# Mutating a nanobody against a STAS/SEC14 domain-containing protein

The target is a STAS/SEC14 domain-containing protein from Flavobacteriaceae.

Target sequence: MVQKINTDFCELHLYTKYAILKVFENVFYDVEKATIVQRKFQDFFENKPFVLISDRNIKHEVDFKLYKSNTLQNIEGLAIVSANPEERERAVLEQPHFSKSFAFFEKLGDAQNWAEAFFR

Starting nanobody, numbered sequentially along the chain: QVQLQESGGGLVQAGGSLRLSCTTSGFTSGIDTVSWFRQAPGEEREFVGRIEESDGSTRYADSVKGRFTISRDNAKNTFYLQMNSLKTEDTAVYYCIALDSRNPLFYWGQGTQVTVSS

The two are predicted to dock like this:
């Protein structure tokens, strides 16, 4: 099932076992914003495990203090998506801070294929 | 098993040179990118430079441009970081990181210590 949720800083595409987070241009995605998004995920997924795809092809900033917060509950896989090599460099730095499955993709479709297969 | 192993670190005086090696094994599908990162004591890890396998293009952090050069020797499955004109602020543990062509996971080496004395 697909549901789409808009906030004033992001768009969420919700699937049965994964979500796509699309933060708007030039937004600073901080712990406060991630807390709002986590509540949306809790409403949709409840306590069930899922995969998060962070689509970073639209330029924005991410506060890496997120990994020290409780905003990533029930996320068993995290994929970062960007065609920008600088975002790949940032994803390298993020990987050690996420204790579960982590992946990087240049194309959103490849991340979706990974997410679709994740729990099989 | 996929493995990366750094070597060539050590103690060097400011203005000196070192060459680090990153020997790769187990990448049966090939490597898309090799990157170098470093971490000074009490600091976050930072990007140093990268080389793209497809065309050999390189990119470097501003702090090392003109001083550091990445190269490869495909016959030996080895990537190099040539560090010239070393400064005390280059003191760090240096890591090589590879992105496998078919596995979307970053692979890290264990790191090699570089210490630059004044």
């Amino acid at each position: 099932m697909v549901q789409k949720i808009n906030t004033d800083f992001c768009e969420l595409h919700l699937y049965t076992k994964y979500a796509i987070l699309k933060v708007f241009e030039n937004v600073f995605y901080d712990v406060e914003k991630a807390t709002i998004v986590q509540r949306k995920f809790q409403d949709f997924f409840e306590n069930k495990p899922f995969v998060l795809i962070s689509d970073r092809n639209i330029k924005h900033e991410v506060d890496f203090k997120l990994y020290k917060s409780n905003t990533l509950q029930n996320i068993e896989g995290l994929a970062i998506v960007s065609a920008n090599p600088e975002e790949r460099e940032r994803a390298v730095l993020e990987q050690p801070h996420f204790s579960k499955s982590f992946a990087f993709f240049e194309k959103l479709g490849d991340a979706q294929n990974w997410a679709e297969a994740f729990f099989r | 098993q996929v493995q990366l192993q750094e070597s060539g670190g050590g103690l060097v005086q400011a203005g000196g040179s070192l060459r680090l090696s990153c020997t790769t094994s187990g990448f049966t599908s090939g490597i898309d990118t090799v990157s170098w990162f470093r971490q000074a004591p009490g600091e976050e890890r930072e990007f140093v430079g990268r080389i793209e396998e497809s065309d050999g293009s390189t990119r470097y952090a501003d702090s090392v441009k003109g001083r550091f050069t990445i190269s490869r020797d495909n016959a030996k499955n080895t990537f190099y970081l040539q560090m010239n004109s070393l400064k005390t602020e280059d003191t760090a543990v240096y890591y090589c990181i590879a992105l496998d062509s078919r596995n979307p996971l970053f692979y890290w080496g264990q790191g090699t210590q570089v210490t630059v004395s004044s």

Every structure and outcome here is a computational prediction, and none has been measured in the laboratory.

## 1. Threonine 33 to glutamine

Mutating the binder's threonine 33 to glutamine, in CDR1, is computed to be unfavorable. Thr33 rests against Arg88 in a helix of the target, whereas the mutant cannot be placed on the target with confidence. Threonine is short and branches close to the backbone, so the longer, more flexible glutamine may be a poor fit for the same space. The starting design remains the baseline.

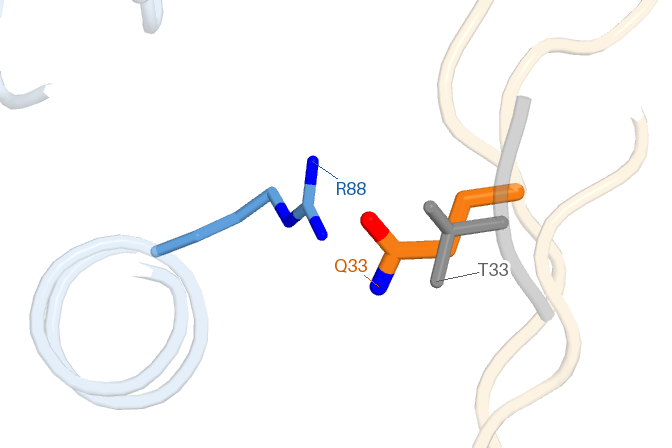
Threonine 33 to glutamine beside target Arg88, with the old side chain in gray, the new one in orange and the target in blue. These views use one predicted model apiece and draw its polar contacts as dashes; some don't hold up in repeat predictions, and the text doesn't count them.

## 2. Proline 104 to glycine

With proline 104 changed to glycine in CDR3, the nanobody is predicted to bind far better. Pro104 lies against Ala103 and Phe105 on a target strand and forms a backbone-to-backbone hydrogen bond with target Phe104. Glycine gives up the packing but keeps that bond. Nearby, target Gln95 trades its hydrogen bond with the backbone of binder Phe106 for one with binder Trp108.

Proline's ring takes up room and restricts the backbone, so removing it may let the loop settle more comfortably along the strand. This mutant becomes the baseline.

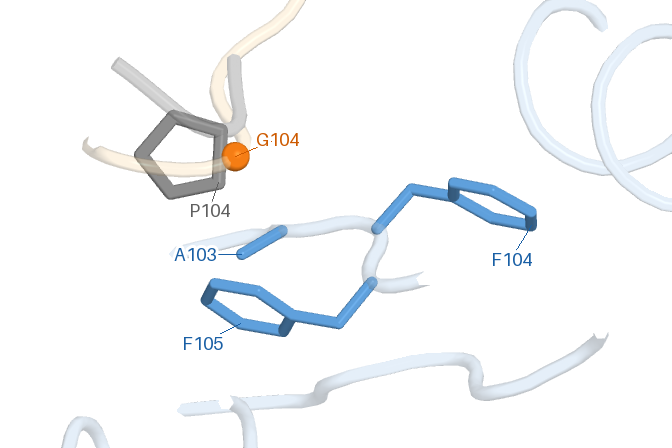
Proline 104 to glycine, with target Ala103, Phe104 and Phe105.

## 3. Leucine 105 to glutamine

Changing leucine 105 to glutamine, the next position in CDR3, makes computed binding go up sharply. Leu105 only grazes target Phe102 and Ala103, while Gln105 forms a hydrogen bond to the backbone of Phe102.

A hydrophobic side chain earns little when it buries little surface. Glutamine's amide can pair with the polar backbone groups of a strand, which probably makes it the better match here. Gln105 joins Gly104 in the baseline.

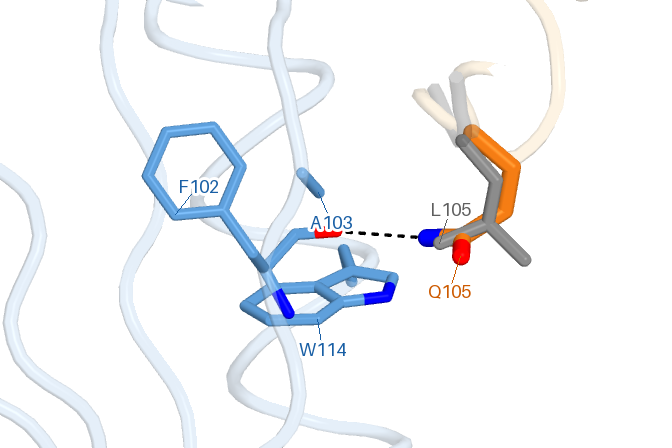
Leucine 105 to glutamine, with target Phe102, Ala103 and Trp114.

## 4. Phenylalanine 106 to leucine

The CDR3 mutation phenylalanine 106 to leucine gives a nanobody that is predicted to bind worse. Phe106 sits between the target's helix and strand, touching Arg88, Ala91, Val92 and Gln95 on one side and Phe102 and Phe104 on the other. Leucine reaches only Val92, Gln95 and Phe102, and binder Gln105 loses its hydrogen bond to the strand.

Leucine is still hydrophobic, but it seems too small to fill the space that the flat aromatic ring occupies. Phe106 stays.

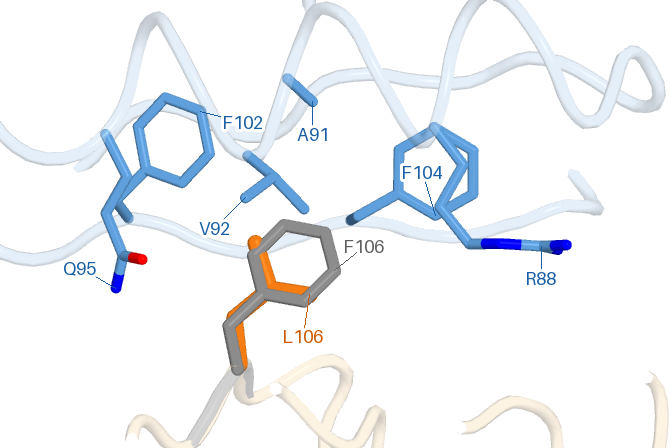
Phenylalanine 106 to leucine among target Arg88, Ala91, Val92, Gln95, Phe102 and Phe104.

## 5. Phenylalanine 106 to arginine

At the same binder position, phenylalanine 106 to arginine is computed to be strongly unfavorable. The ring's contacts with helix and strand give way to a complex too uncertain to interpret. Arginine has length to spare, but it would bring a positive charge into a largely nonpolar site beside target Arg88, which is likely to be costly. The baseline is unchanged.

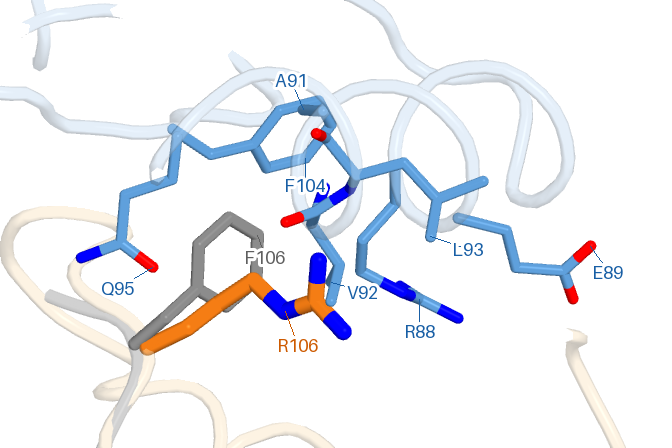
Phenylalanine 106 to arginine, laid onto the baseline's pose, with target Arg88, Glu89, Ala91, Val92, Leu93, Gln95 and Phe104.

## 6. Arginine 102 to lysine

Mutating arginine 102 to lysine in CDR3 leaves computed binding about where it was. Both side chains make only glancing contact with target Phe105. The swap preserves a positive charge at the fringe of the interface, so there is probably little to gain or lose. The baseline keeps Arg102.

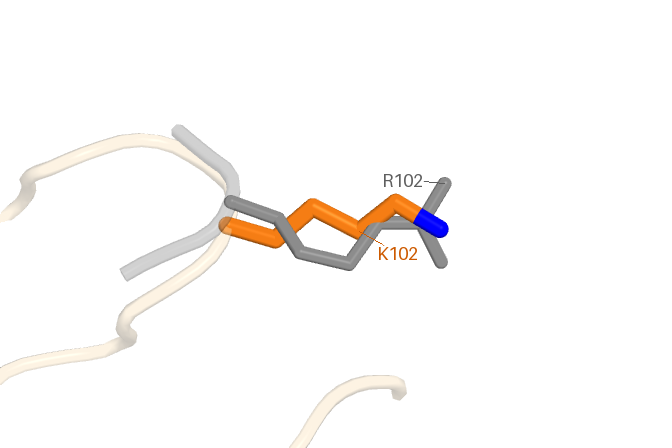
Arginine 102 to lysine, with no target residue near enough to be drawn.

## 7. Arginine 59 to lysine

In CDR2, arginine 59 to lysine is computed to be roughly neutral. Arg59 forms salt bridges with Glu86 and Glu89 on the target helix, and lysine retains only the one to Glu86.

Arginine's broad guanidinium group can span neighboring carboxylates more readily than lysine's amine. That extra reach appears dispensable here, perhaps because binder Arg50 already pairs with target Glu89. Arg59 is retained.

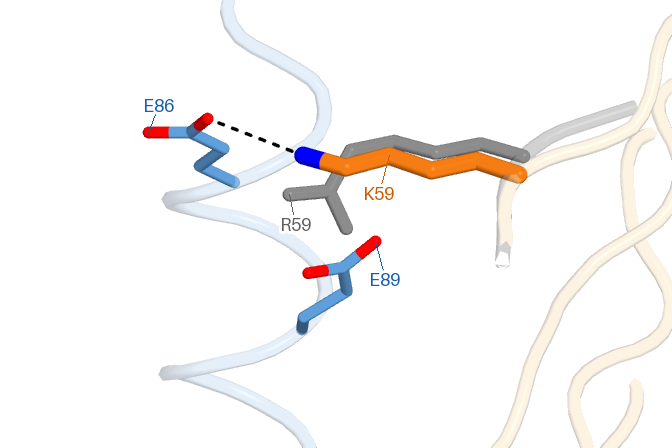
Arginine 59 to lysine, with target Glu86 and Glu89.

## 8. Arginine 102 to leucine

When the binder's arginine 102 is changed to leucine, the mutant is predicted to bind about as well as the baseline. Leucine, like arginine, just brushes target Phe105. The positive charge therefore seems unimportant, and a hydrophobic replacement finds no substantial packing to exploit. The mutation is not carried forward.

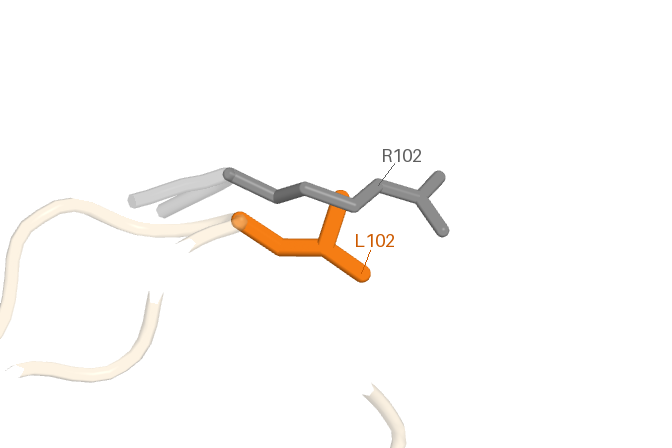
Arginine 102 to leucine, with no target residue within drawing distance.

## 9. Glycine 104 to tyrosine

Changing glycine 104 to tyrosine in CDR3 makes computed binding go down steeply. Tyrosine keeps glycine's backbone hydrogen bond with target Phe104 and adds packing against target Phe105. Other contacts shift, however. Binder Gln105 loses its bond to the backbone of target Phe102, and binder Thr33 comes away from target Arg88, which gains a salt bridge with binder Asp32 and packing with binder Arg50.

The bulky ring may push the loop out of its preferred position, with effects that spread across the interface. New contacts need not compensate for those they displace, and Gly104 stays.

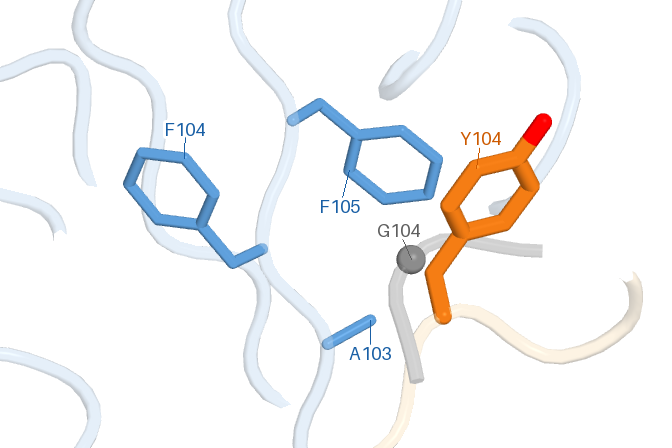
Glycine 104 to tyrosine beside target Ala103, Phe104 and Phe105.

## 10. Glycine 104 to tryptophan

The binder mutation glycine 104 to tryptophan is computed to be highly unfavorable. Where glycine pairs its backbone with target Phe104, the tryptophan mutant yields no dependable arrangement on the target. Proline, tyrosine and tryptophan all fare much worse than glycine, suggesting that this close approach to the strand needs minimal bulk, backbone freedom or both. The baseline holds.

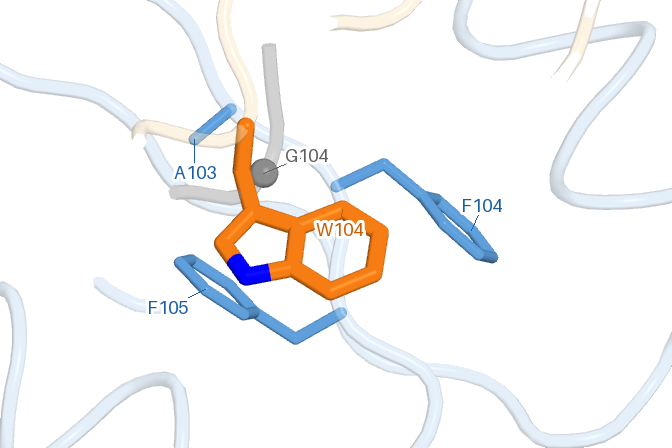
Glycine 104 to tryptophan, shown with target Ala103, Phe104 and Phe105.

## 11. Phenylalanine 106 to alanine

With phenylalanine 106 changed to alanine in CDR3, the nanobody is predicted to bind far worse. Its position on the target is uncertain, so no new contacts can be assigned. Alanine's methyl group cannot span helix and strand as the ring does, and it would probably leave a gap in the middle of the interface. Phe106 is kept.

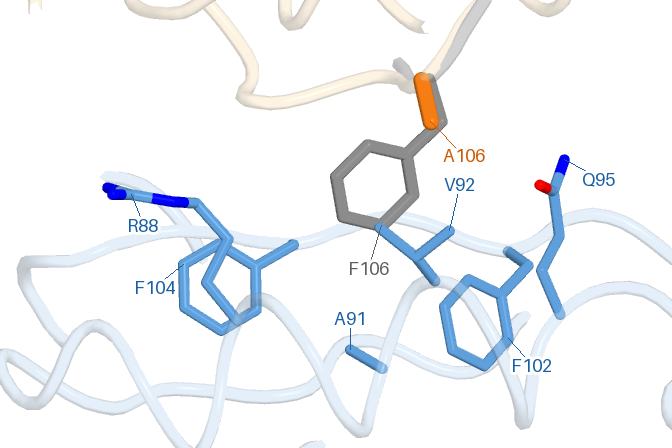
Phenylalanine 106 to alanine, overlaid on the baseline's pose, with target Arg88, Ala91, Val92, Gln95, Phe102 and Phe104.

## 12. Glutamate 52 to tryptophan

Mutating glutamate 52 to tryptophan in CDR2 sends computed binding down by a large margin. Glu52 forms a salt bridge with target Arg88, and no reliable complex emerges for the mutant.

Binder Arg50 also lies close to that target arginine, so the glutamate may help offset repulsion between the positive charges. Tryptophan removes the negative charge and adds bulk at once, and this mutant cannot separate those effects. Glu52 remains.

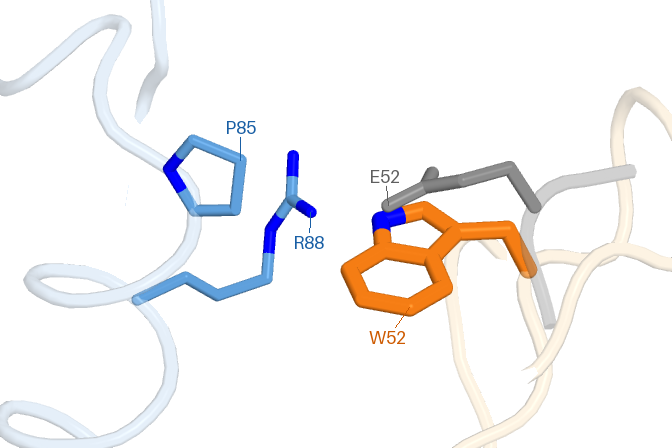
Glutamate 52 to tryptophan, with target Pro85 and Arg88.

## 13. Arginine 102 to serine

Back in CDR3, arginine 102 to serine has no appreciable effect on computed binding. Arginine's faint touch on target Phe105 disappears, and serine makes no consistent contact in its place. With charged, hydrophobic and small polar residues all performing alike, this side chain appears to contribute little to the interface. The baseline still carries Arg102.

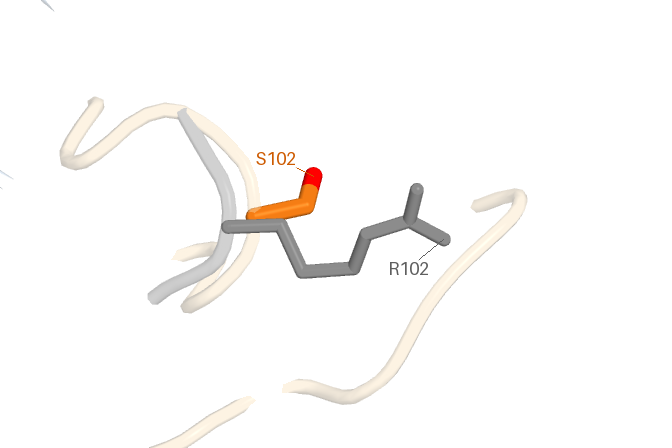
Arginine 102 to serine, with no target residue close enough to appear.

## 14. Phenylalanine 106 to aspartate

Changing the binder's phenylalanine 106 to aspartate is computed to be very unfavorable. In place of a ring seated between helix and strand, the prediction offers no trustworthy binding geometry. Aspartate is short and costly to strip of water, so it probably suits the nonpolar surroundings of target Ala91, Val92, Phe102 and Phe104 poorly, even with the positive target Arg88 nearby. The mutation is set aside.

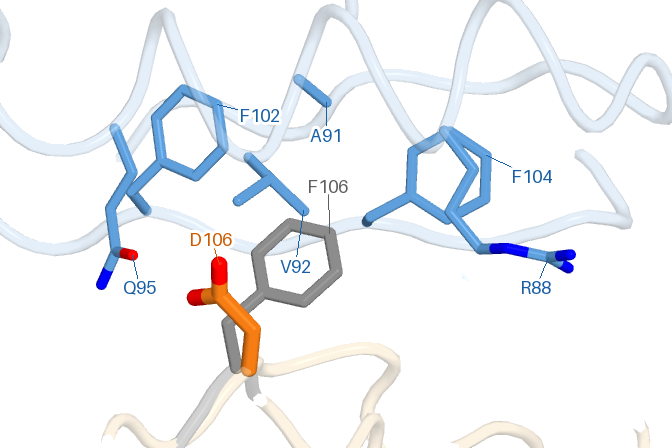
Phenylalanine 106 to aspartate, placed on the baseline's pose, with target Arg88, Ala91, Val92, Gln95, Phe102 and Phe104.

## 15. Leucine 99 to phenylalanine

The CDR3 mutation leucine 99 to phenylalanine is computed to be favorable. Leu99 leans on target Arg88, and phenylalanine keeps that contact while also reaching target Phe104.

An aromatic face is well suited to lying against an arginine or another ring. The gain plausibly comes from linking helix and strand, through target residues that binder Phe106 also touches. Phe99 enters the baseline alongside Gly104 and Gln105.

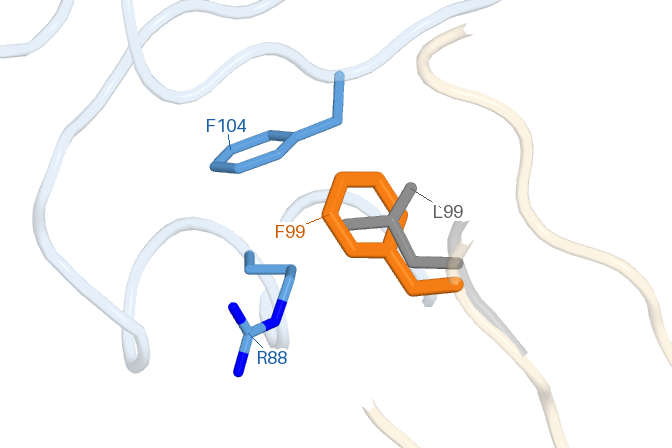
Leucine 99 to phenylalanine, with target Arg88 and Phe104.

## 16. Phenylalanine 106 to alanine alongside Phe99

On the baseline that now carries Phe99, phenylalanine 106 to alanine again makes computed binding go down sharply. This time the contacts can be read. The ring's packing against target Arg88, Ala91, Val92, Gln95, Phe102 and Phe104 is gone, and Ala106 offers only a backbone hydrogen bond to Gln95. Binder Trp108 loses its own bond to that glutamine.

The added ring at binder position 99 apparently cannot stand in for the one at 106, which is retained.

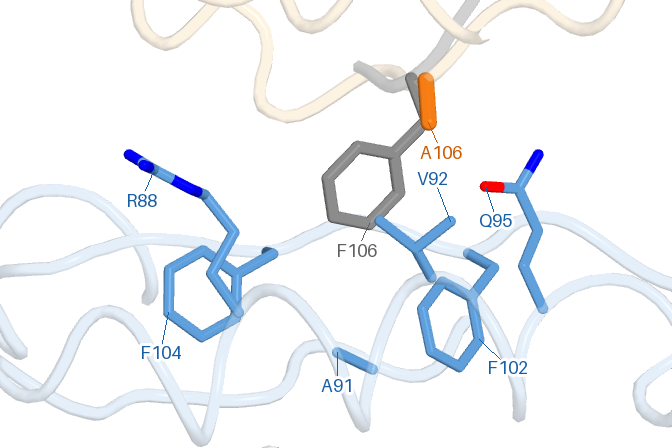
Phenylalanine 106 to alanine amid target Arg88, Ala91, Val92, Gln95, Phe102 and Phe104.

## 17. Threonine 33 to valine

With threonine 33 changed to valine in CDR1, the mutant is predicted to bind much as the baseline does. In this baseline, Thr33 both packs against target Arg88 and forms a hydrogen bond to it. Valine has nearly the same shape without the hydroxyl, and it keeps only the packing.

Taken with the earlier glutamine mutant, this suggests that a compact, branched shape matters more here than hydrogen bonding. Thr33 stays.

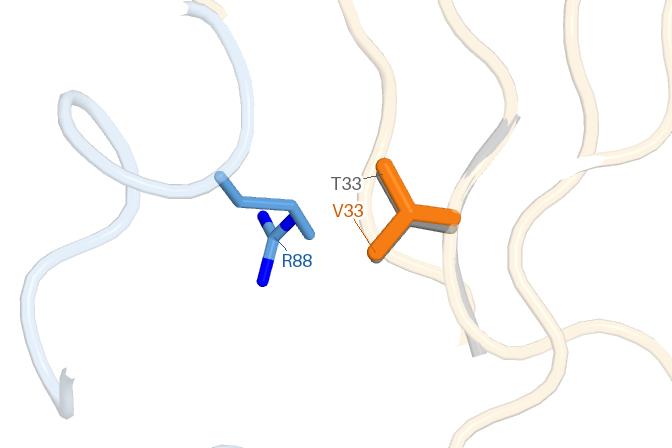
Threonine 33 to valine next to target Arg88.

## 18. Isoleucine 97 to tyrosine

At the base of CDR3, isoleucine 97 to tyrosine is computed to be strongly unfavorable. Either residue contacts target Val92, but in the mutant the binder's framework Phe37 no longer rests against target Glu89. The larger ring may crowd the surface that meets the helix, although this modest change in contacts does not fully explain so large a drop. Ile97 is kept.

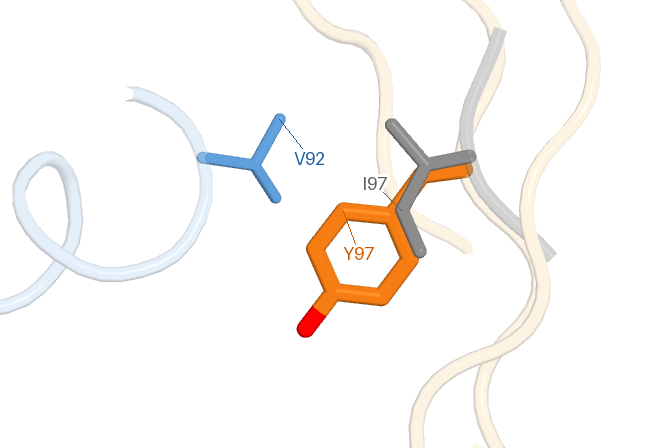
Isoleucine 97 to tyrosine beside target Val92.

## The final design

The best design of the series combines leucine 99 to phenylalanine, proline 104 to glycine and leucine 105 to glutamine, all in CDR3. It is predicted to bind far better than the starting nanobody, and its interface is modelled with confidence.

Final sequence: QVQLQESGGGLVQAGGSLRLSCTTSGFTSGIDTVSWFRQAPGEEREFVGRIEESDGSTRYADSVKGRFTISRDNAKNTFYLQMNSLKTEDTAVYYCIAFDSRNGQFYWGQGTQVTVSS

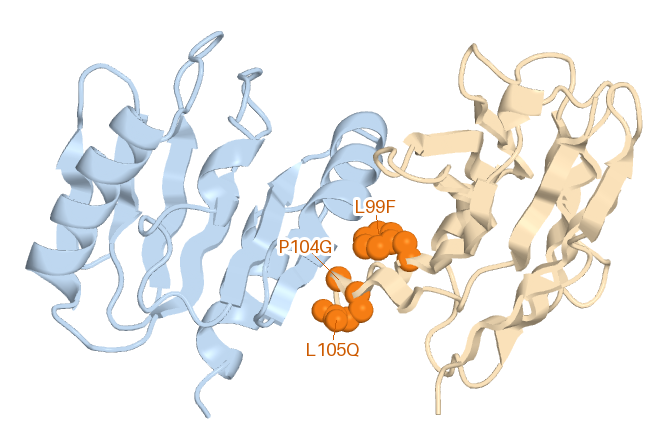
The whole final complex, with the target in pale blue, the binder in pale orange and the side chains that differ from the start as orange spheres.

## What this target wants from a binder

The predictions favor aromatic residues that span the target's helix and strand, with binder Phe106 at the center and Phe99 adding contact with target Arg88 and Phe104. Along the strand, they favor glycine at binder position 104 for close backbone pairing, and glutamine at 105 for a hydrogen bond to the backbone of target Phe102.

Around target Arg88, the preferred binder has an acidic Glu52 and a compact threonine or valine at 33. Binder Ile97 meets target Val92, and either arginine or lysine at binder position 59 pairs with target Glu86. Binder Phe37, Phe47, Arg50 and Trp108 complete the modelled contact with the helix, though no mutant tests them directly. Binder position 102 tolerates every replacement tried.

In the binder, the predictions argue against smaller or charged residues at 106, proline or large aromatics at 104, glutamine at 33, tryptophan at 52 and tyrosine at 97. They favor added bulk where it reaches new target surface while leaving the existing contacts in place.